The target is the FAD assembly factor SdhE from Pseudomonadota, or possibly one domain of it: MIKKMDAYRKKIIFRSNHRGIKEMDLILGNYAKNNVERMNDKELKMFDDLIDIPDPELFEWFSNRGTQDIPSKFKDLVNDILLKIVK

The starting binder is a nanobody (VHH): QVQLVESGGGLVQAGGSLRLSCAASGFTFGYPVMAWYRQAPGKEREWVAAIITYNDFTKYADSVKGRFTISRDNAKNTVYLQMNSLKPEDTAVYYCYVFSLGDYWGQGTQVTVSA

Predicted complex (target, then binder):
């Protein structure tokens, strides 16, 4: 059980740092390194779902090029990622 | 070409109010986070308030909650900091900050609160 949770978190951190777009590497990779370890299972599943979204779509969200396209289930997480940029 | 121009600083007596403005121009992409920081003499720069521009979600440092309000005018590409119930410890240079695929800083505007 604990070993599977550790491997799952490590995979999420790895996927966050190995993206097709450099800016997504930096934003998601830094967030994952600093936050994934403390996430509960629900938060972790939500983050896992977020990082499955294609990088061109995520880039629109984090560059504010997309209007109101962010799905409601991700809005709180996207807000947290953005707020952690400013500390 | 990116510019952040702060204005609205000045000298005010304790208990008074000021409104800071920061006009943003030259950004090719949007700016999903706008914020204010401040730096008092002899202290480290500290975060004051932030706004997430796609939904206007705001967050404040504990020291300013209930007294300061961050807002923006999308039509003018301007972020504001309304500062009420000012205290001498609010004396600082206030910096506008924008995240737009990188960090961008204004030059700062002085706020001085006299007893």
């Amino acid at each position: 059980m604990i070993k599977k949770m550790d491997a799952y978190r490590k995979k999420i951190i790895f996927r966050s740092n190995h993206r097709g777009i450099k800016e997504m590497d930096l934003i998601l990779g830094n967030y994952a390194k600093n936050n994934v370890e403390r996430m509960n299972d629900k938060e972790l599943k939500m983050f896992d779902d977020l990082i499955d979204i294609p990088d061109p779509e995520l880039f629109e969200w984090f560059s504010n090029r997309g209007t109101q396209d962010i799905p409601s289930k991700f809005k709180d997480l996207v807000n947290d990622i953005l707020l952690k940029i400013v500390k | 070409q990116v510019q952040l121009v702060e204005s609205g600083g000045g000298l005010v007596q304790a208990g008074g109010s000021l409104r800071l403005s920061c006009a943003a121009s030259g950004f090719t992409f949007g700016y999903p986070v706008m914020a204010w920081y401040r730096q008092a003499p002899g202290k480290e720069r500290e975060w004051v308030a932030a706004i997430i521009t796609y939904n206007d979600f705001t967050k404040y440092a504990d020291s300013v909650k209930g007294r300061f309000t961050i807002s923006r005018d999308n039509a003018k590409n301007t972020v504001y900091l309304q500062m009420n119930s000012l205290k001498p410890e609010d004396t600082a240079v206030y910096y506008c900050y924008v995240f737009s695929l990188g960090d961008y800083w204004g030059q700062g505007t002085q706020v001085t609160v006299s007893a």

Residues are numbered sequentially along each chain, not by an antibody scheme. The site on the target combines helical residues, including Glu23, Ile27, Phe59 and the stretch from Asn79 to Val86, with a loop running through Ser63, Asn64 and Arg65. The binder's CDR1 lies along that loop, CDR2 reaches toward Asn79 and Leu83, and CDR3 meets Glu23 and Ile27. All structures and binding changes here are computed, and none is measured in the lab.

The first round puts glutamate in place of Phe29 in the binder's CDR1: probably a neutral change in predicted binding. The ring rests on the target's Phe59 and Arg65, whereas glutamate forms a salt bridge with Arg65. One interaction seems to pay for the other, and the starting design remains the running best.

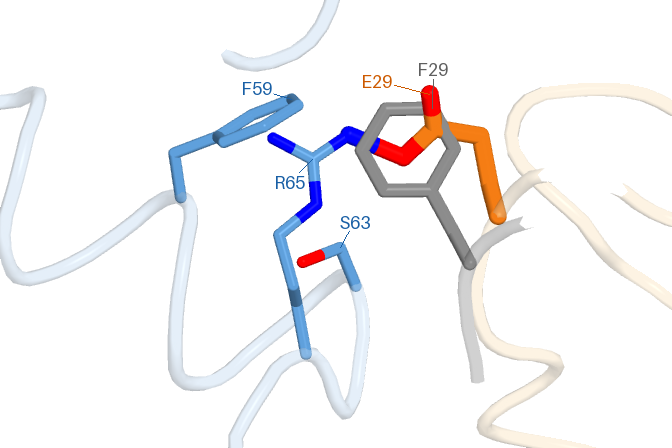
Glutamate in place of Phe29 near Phe59, Ser63 and Arg65, with the old side chain gray, the new one orange and target residues blue. Here and below, any dashes link polar atoms that lie close in one sampled model; the text follows the consensus of the predictions, so the two can differ.

Next come tyrosine in place of Phe29 and tryptophan in place of Tyr31, a probable wash in the model. Tyrosine keeps the old ring's contacts and adds the target's Ser63, while either residue at binder position 31 only grazes the target's Asn64. Neither edit is kept.

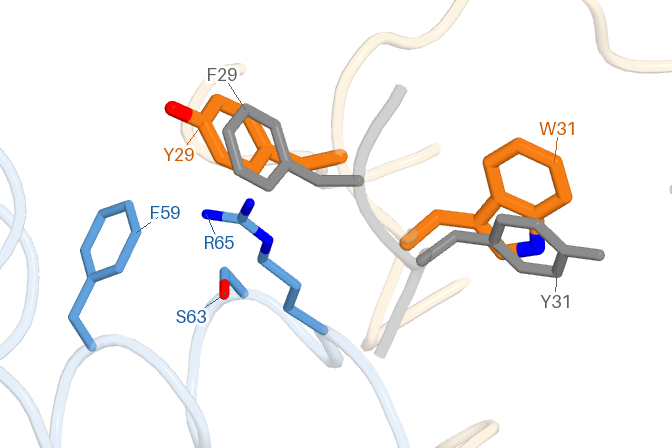
Tyrosine in place of Phe29 and tryptophan in place of Tyr31, with the target's Phe59, Ser63 and Arg65.

If arginine is built in place of the binder's Gly30, the target is expected to find a looser partner. Glycine makes a backbone-to-backbone hydrogen bond with the target's Ser63, but the arginine variant cannot be placed reliably. A long, positive side chain may be unwelcome so near the target's Arg65. Glycine stays.

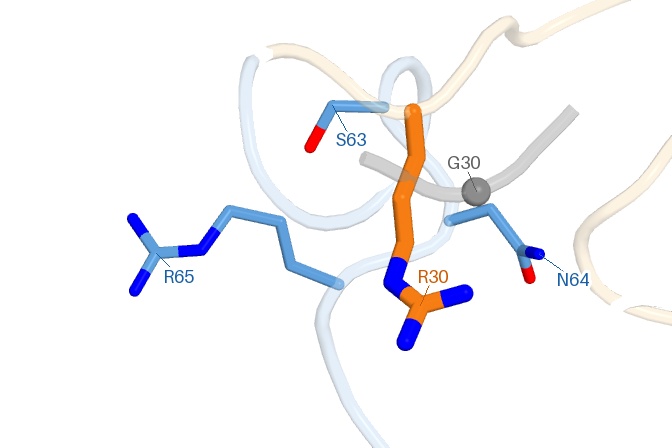
Arginine in place of Gly30, with the target's Ser63, Asn64 and Arg65.

Per the model, phenylalanine in place of Leu101 in CDR3 probably enhances recognition. Leucine touches the target's Glu23, Phe59 and Ser63, and the ring extends this to Ile27 and Phe62, plausibly filling more of a largely hydrophobic surface. This becomes the running best.

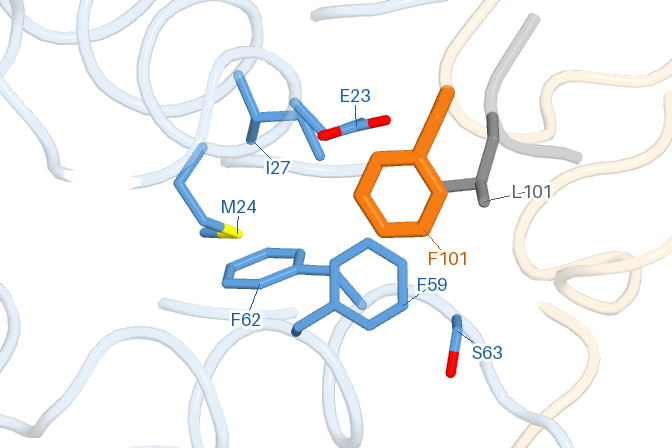
Phenylalanine in place of Leu101, among the target's Glu23, Ile27, Phe59, Phe62 and Ser63.

With tyrosine in place of Ile52 in CDR2, predicted binding is reduced. Isoleucine sits against the target's Asn79, Leu82 and Leu83, while tyrosine yields no dependable complex. The ring may be too bulky for this spot on the helix, and the edit is dropped.

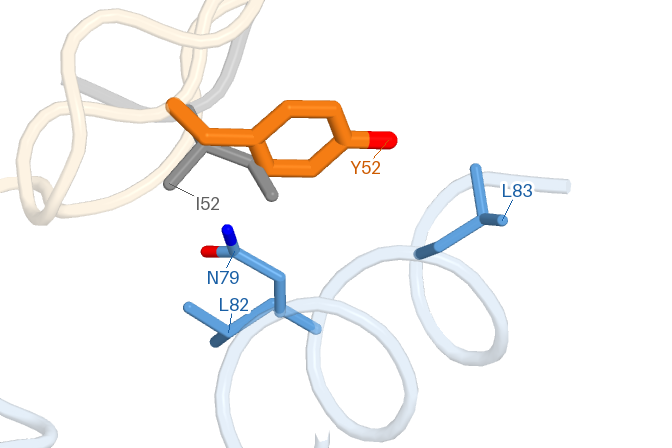
Tyrosine in place of Ile52, by the target's Asn79, Leu82 and Leu83.

The next round puts leucine in place of Phe99 in CDR3: probably a much worse binder, by prediction. Phenylalanine lies on the target's Ile27 and Ile85, and with leucine the binding arrangement becomes uncertain. Hydrophobicity alone seems insufficient, perhaps because a broad, flat ring is needed to span both isoleucines. Phe99 stays.

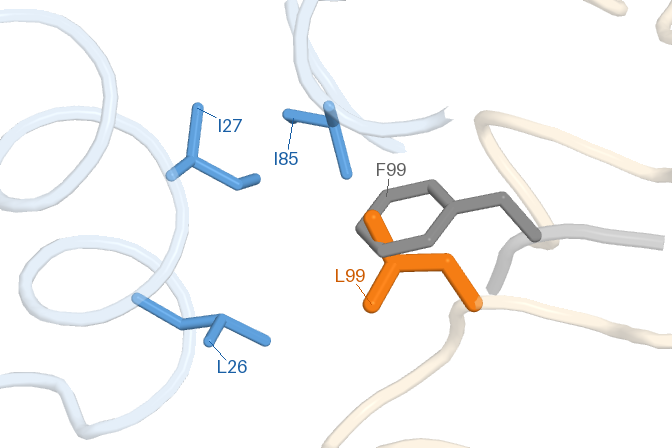
Leucine in place of Phe99, with the target's Leu26, Ile27 and Ile85.

Tryptophan in place of Tyr31, together with serine in place of Asn55 in CDR2, is a probable wash for modelled binding. Before and after, binder position 31 merely brushes the target's loop and position 55 its Asn79, so little is at stake. The running best is unchanged.

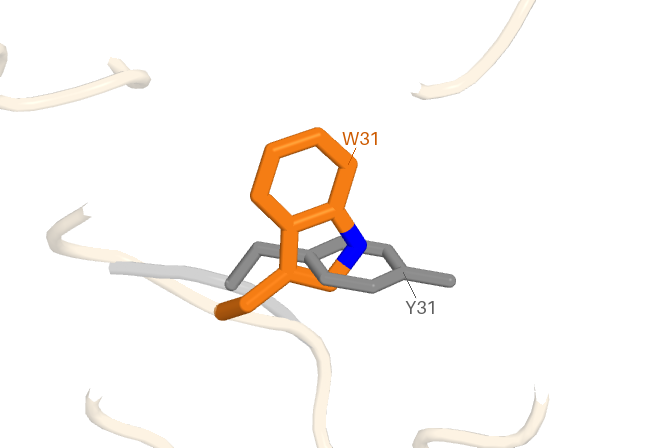
Tryptophan in place of Tyr31, with no target residue near enough to draw.

Given valine in place of the binder's Ile52, the target is predicted to find an essentially unchanged partner. Valine gives up the target's Asn79 but still covers Leu82 and Leu83. Taken with the tyrosine result, this suggests a position suited to compact aliphatic side chains. Isoleucine is retained.

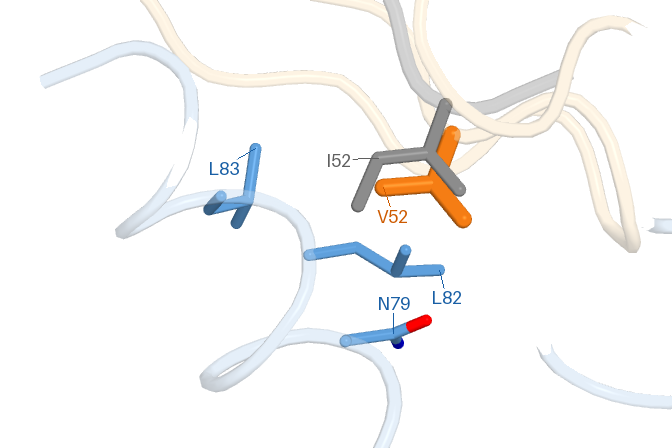
Valine in place of Ile52, by the target's Asn79, Leu82 and Leu83.

Per the model, aspartate in place of Gly30 plus arginine in place of Tyr54 in CDR2 probably enhances recognition. Glycine by now only skims the target's loop, whereas aspartate hydrogen-bonds to Ser63 and forms a salt bridge with Arg65. Tyrosine rests on the target's Ile70; arginine keeps that contact, adds Asn64 and Gly66, and hydrogen-bonds to the backbone of Glu60, Trp61 and Gln68. Its guanidinium group is well suited to gathering several carbonyl oxygens. Either edit could account for the gain, and both join the running best.

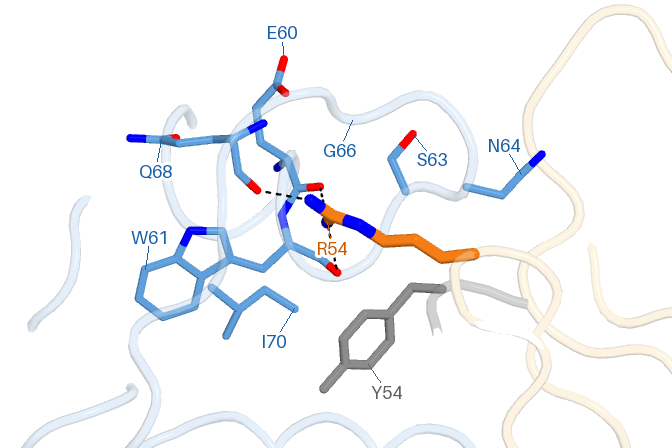
Arginine in place of Tyr54, with the target's Glu60, Trp61, Asn64, Gln68 and Ile70.

With valine in place of Phe57 in CDR2, predicted binding is enhanced. The ring leans on the target's Asn79 and Leu83, and valine scarcely reaches either, so the contacts do not explain the gain. Valine is carried forward.

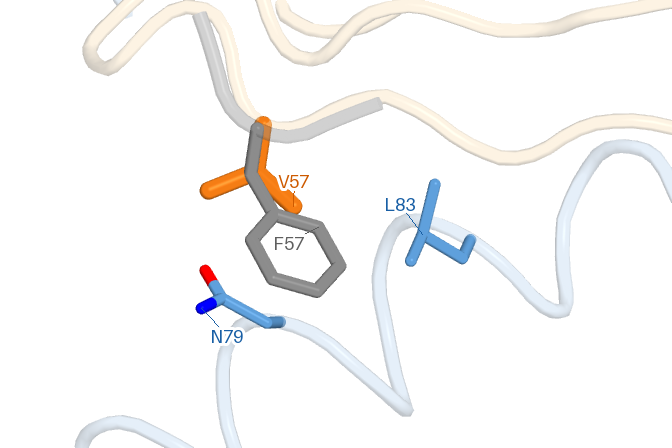
Valine in place of Phe57, near the target's Asn79 and Leu83.

The following round pairs valine in place of Thr53 in CDR2 with tyrosine in place of Phe99: probably a better binder, as computed. Valine meets the target's Asn64 just as threonine does. Tyrosine preserves the ring on the target's Ile27 and Ile85 but loses Leu26. These contacts reveal neither the cause nor which edit matters, and both enter the running best.

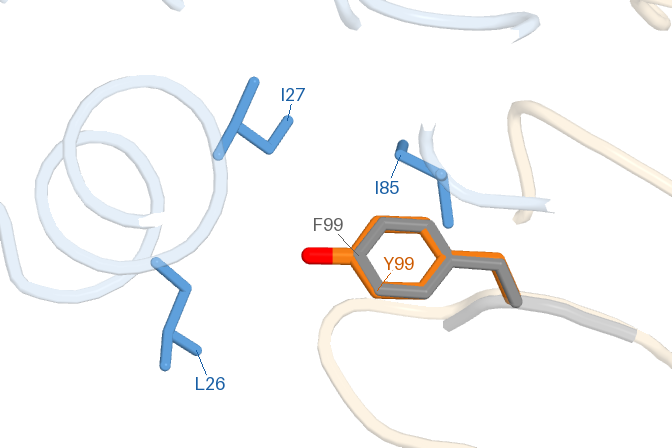
Tyrosine in place of Phe99, with the target's Leu26, Ile27 and Ile85.

Arginine in place of the binder's Phe101 is a probable improvement in the model. The ring contacts the target's Glu23, Ile27 and Phe59, while arginine lies along Lys22, Glu23 and Leu26 and forms a salt bridge with Glu23. Leucine and phenylalanine both touch that acid without answering its charge, which may be arginine's advantage. The binder's Asp30 also picks up the target's Glu23, Phe59 and the Asn64 backbone. Arginine is kept.

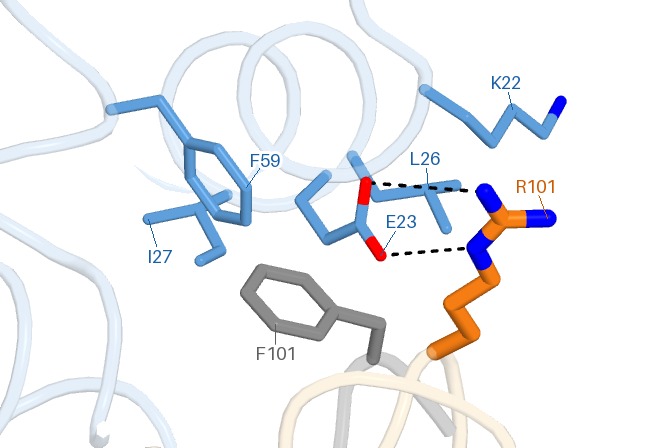
Arginine in place of Phe101, among the target's Lys22, Glu23, Leu26, Ile27 and Phe59.

If proline goes in place of Asp30 and serine in place of Arg54, the target is expected to find a far looser partner. Proline still touches the target's Phe59 and Ser63 but loses the hydrogen bonds to Ser63 and Asn64. Serine is too short for the backbone groups that arginine reaches. Losing this polar network is the likely cost, though the blame cannot be divided. Both edits are discarded.

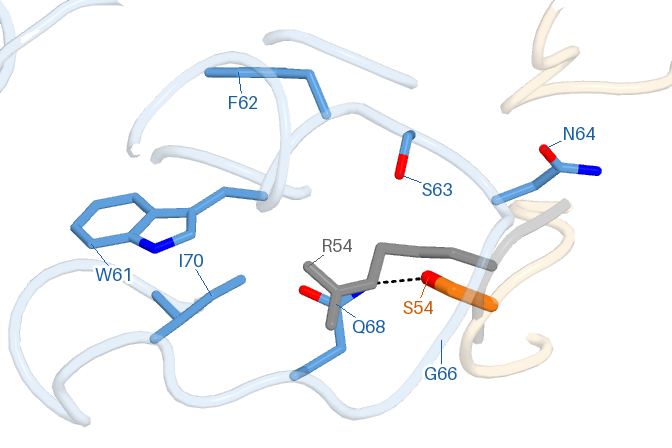
Serine in place of Arg54, with the target's Trp61, Ser63, Asn64, Gln68 and Ile70.

Per the model, proline in place of Tyr31 probably impairs recognition severely. In the running best, this binder residue lies against the target's Asn64 and hydrogen-bonds to it through its own backbone. Proline loses that bond, and neighboring Asp30 loses its bond to the target's Ser63. With no amide hydrogen and a rigid ring, proline may distort CDR1 in a way the earlier tryptophan does not. Tyrosine stays.

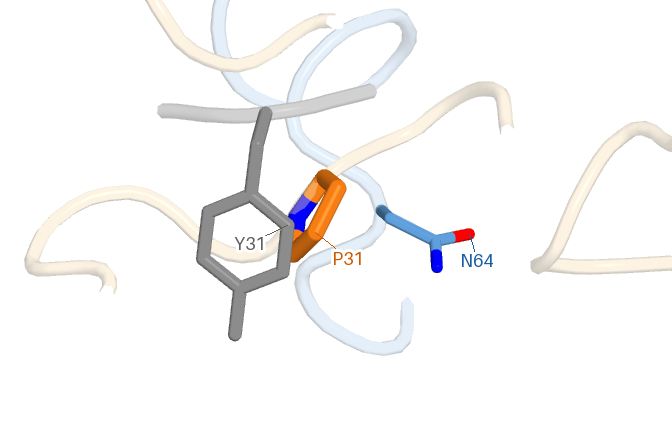
Proline in place of Tyr31, beside the target's Asn64.

With leucine in place of Phe29 and serine in place of Thr58 in CDR2, predicted binding is greatly reduced. Binder position 29 only grazes the target, at Glu23 before and Asn64 after, and position 58 makes no lasting contact either way. Direct contacts offer no explanation, but the binder's Asp30 and Tyr31 lose packing, hinting at a shift in CDR1. Neither edit is adopted.

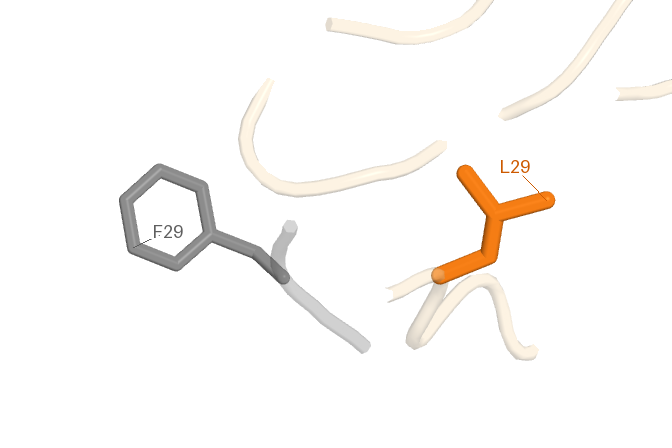
Leucine in place of Phe29, with the old binder laid onto the new pose and no target residue near enough to draw.

Another round brings aspartate in place of Asn55 and phenylalanine in place of Tyr99: probably a much worse binder, by prediction. The binder's Asn55 now hydrogen-bonds to the target's Asn79, and aspartate, lacking the amide donor, loses that bond. Phenylalanine covers the target's Ile27 and Ile85 as tyrosine does. The lost bond is a plausible cause, but the missing hydroxyl may matter too. The running best stands.

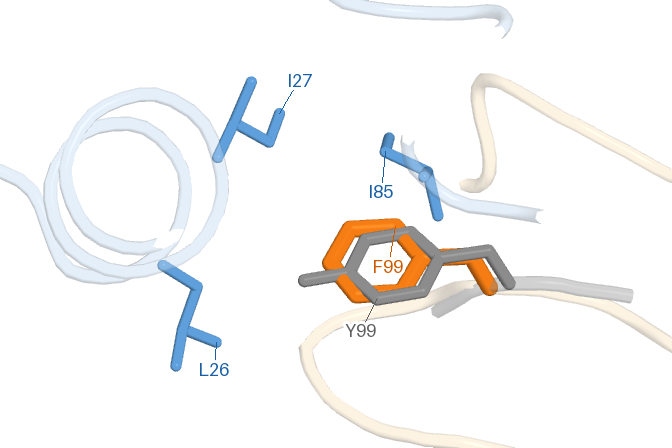
Phenylalanine in place of Tyr99, with the target's Leu26, Ile27 and Ile85.

The best design overall carries Asp30, Val53, Arg54, Val57, Tyr99 and Arg101. It has a confidently modelled interface and is predicted to bind far better than the start: QVQLVESGGGLVQAGGSLRLSCAASGFTFDYPVMAWYRQAPGKEREWVAAIIVRNDVTKYADSVKGRFTISRDNAKNTVYLQMNSLKPEDTAVYYCYVYSRGDYWGQGTQVTVSA

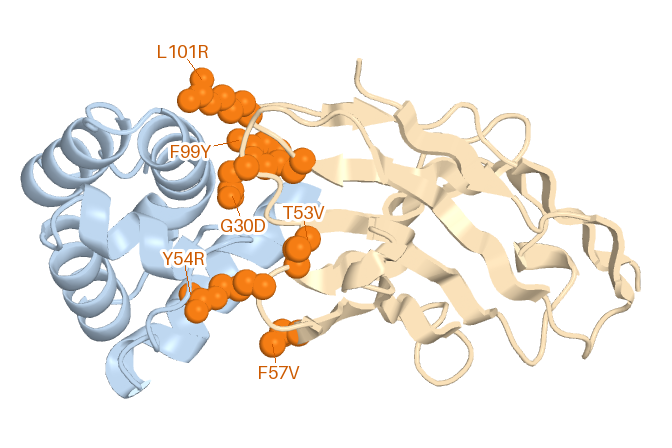
The final complex, with the target pale blue, the binder pale orange and side chains that differ from the start as orange spheres.

Against this target, the predictions favor hydrophobic cover for the helices and hydrogen bonds for the loop. The binder does best with an aromatic ring at 99 over the target's Ile27 and Ile85, isoleucine or valine at 52 against Leu82 and Leu83, and valine rather than phenylalanine at 57. The binder's Ala35, Tyr37, Trp47 and Tyr97 surround the target's Val86, though none is varied here. For polar contacts, the predictions favor arginine at 101 opposite the target's Glu23, and Asp30 and Arg54 as a pair, bonding to Ser63 and the backbone in and around the loop. They also support keeping the backbone at 31 free to bond with the target's Asn64 and, less certainly, keeping Asn55 facing Asn79.

The predictions argue against arginine at binder position 30, proline at 31, tyrosine at 52 and leucine at 99. They also disfavor three combinations whose members are not tested alone: Pro30 with Ser54, Leu29 with Ser58, and Asp55 with a return to Phe99.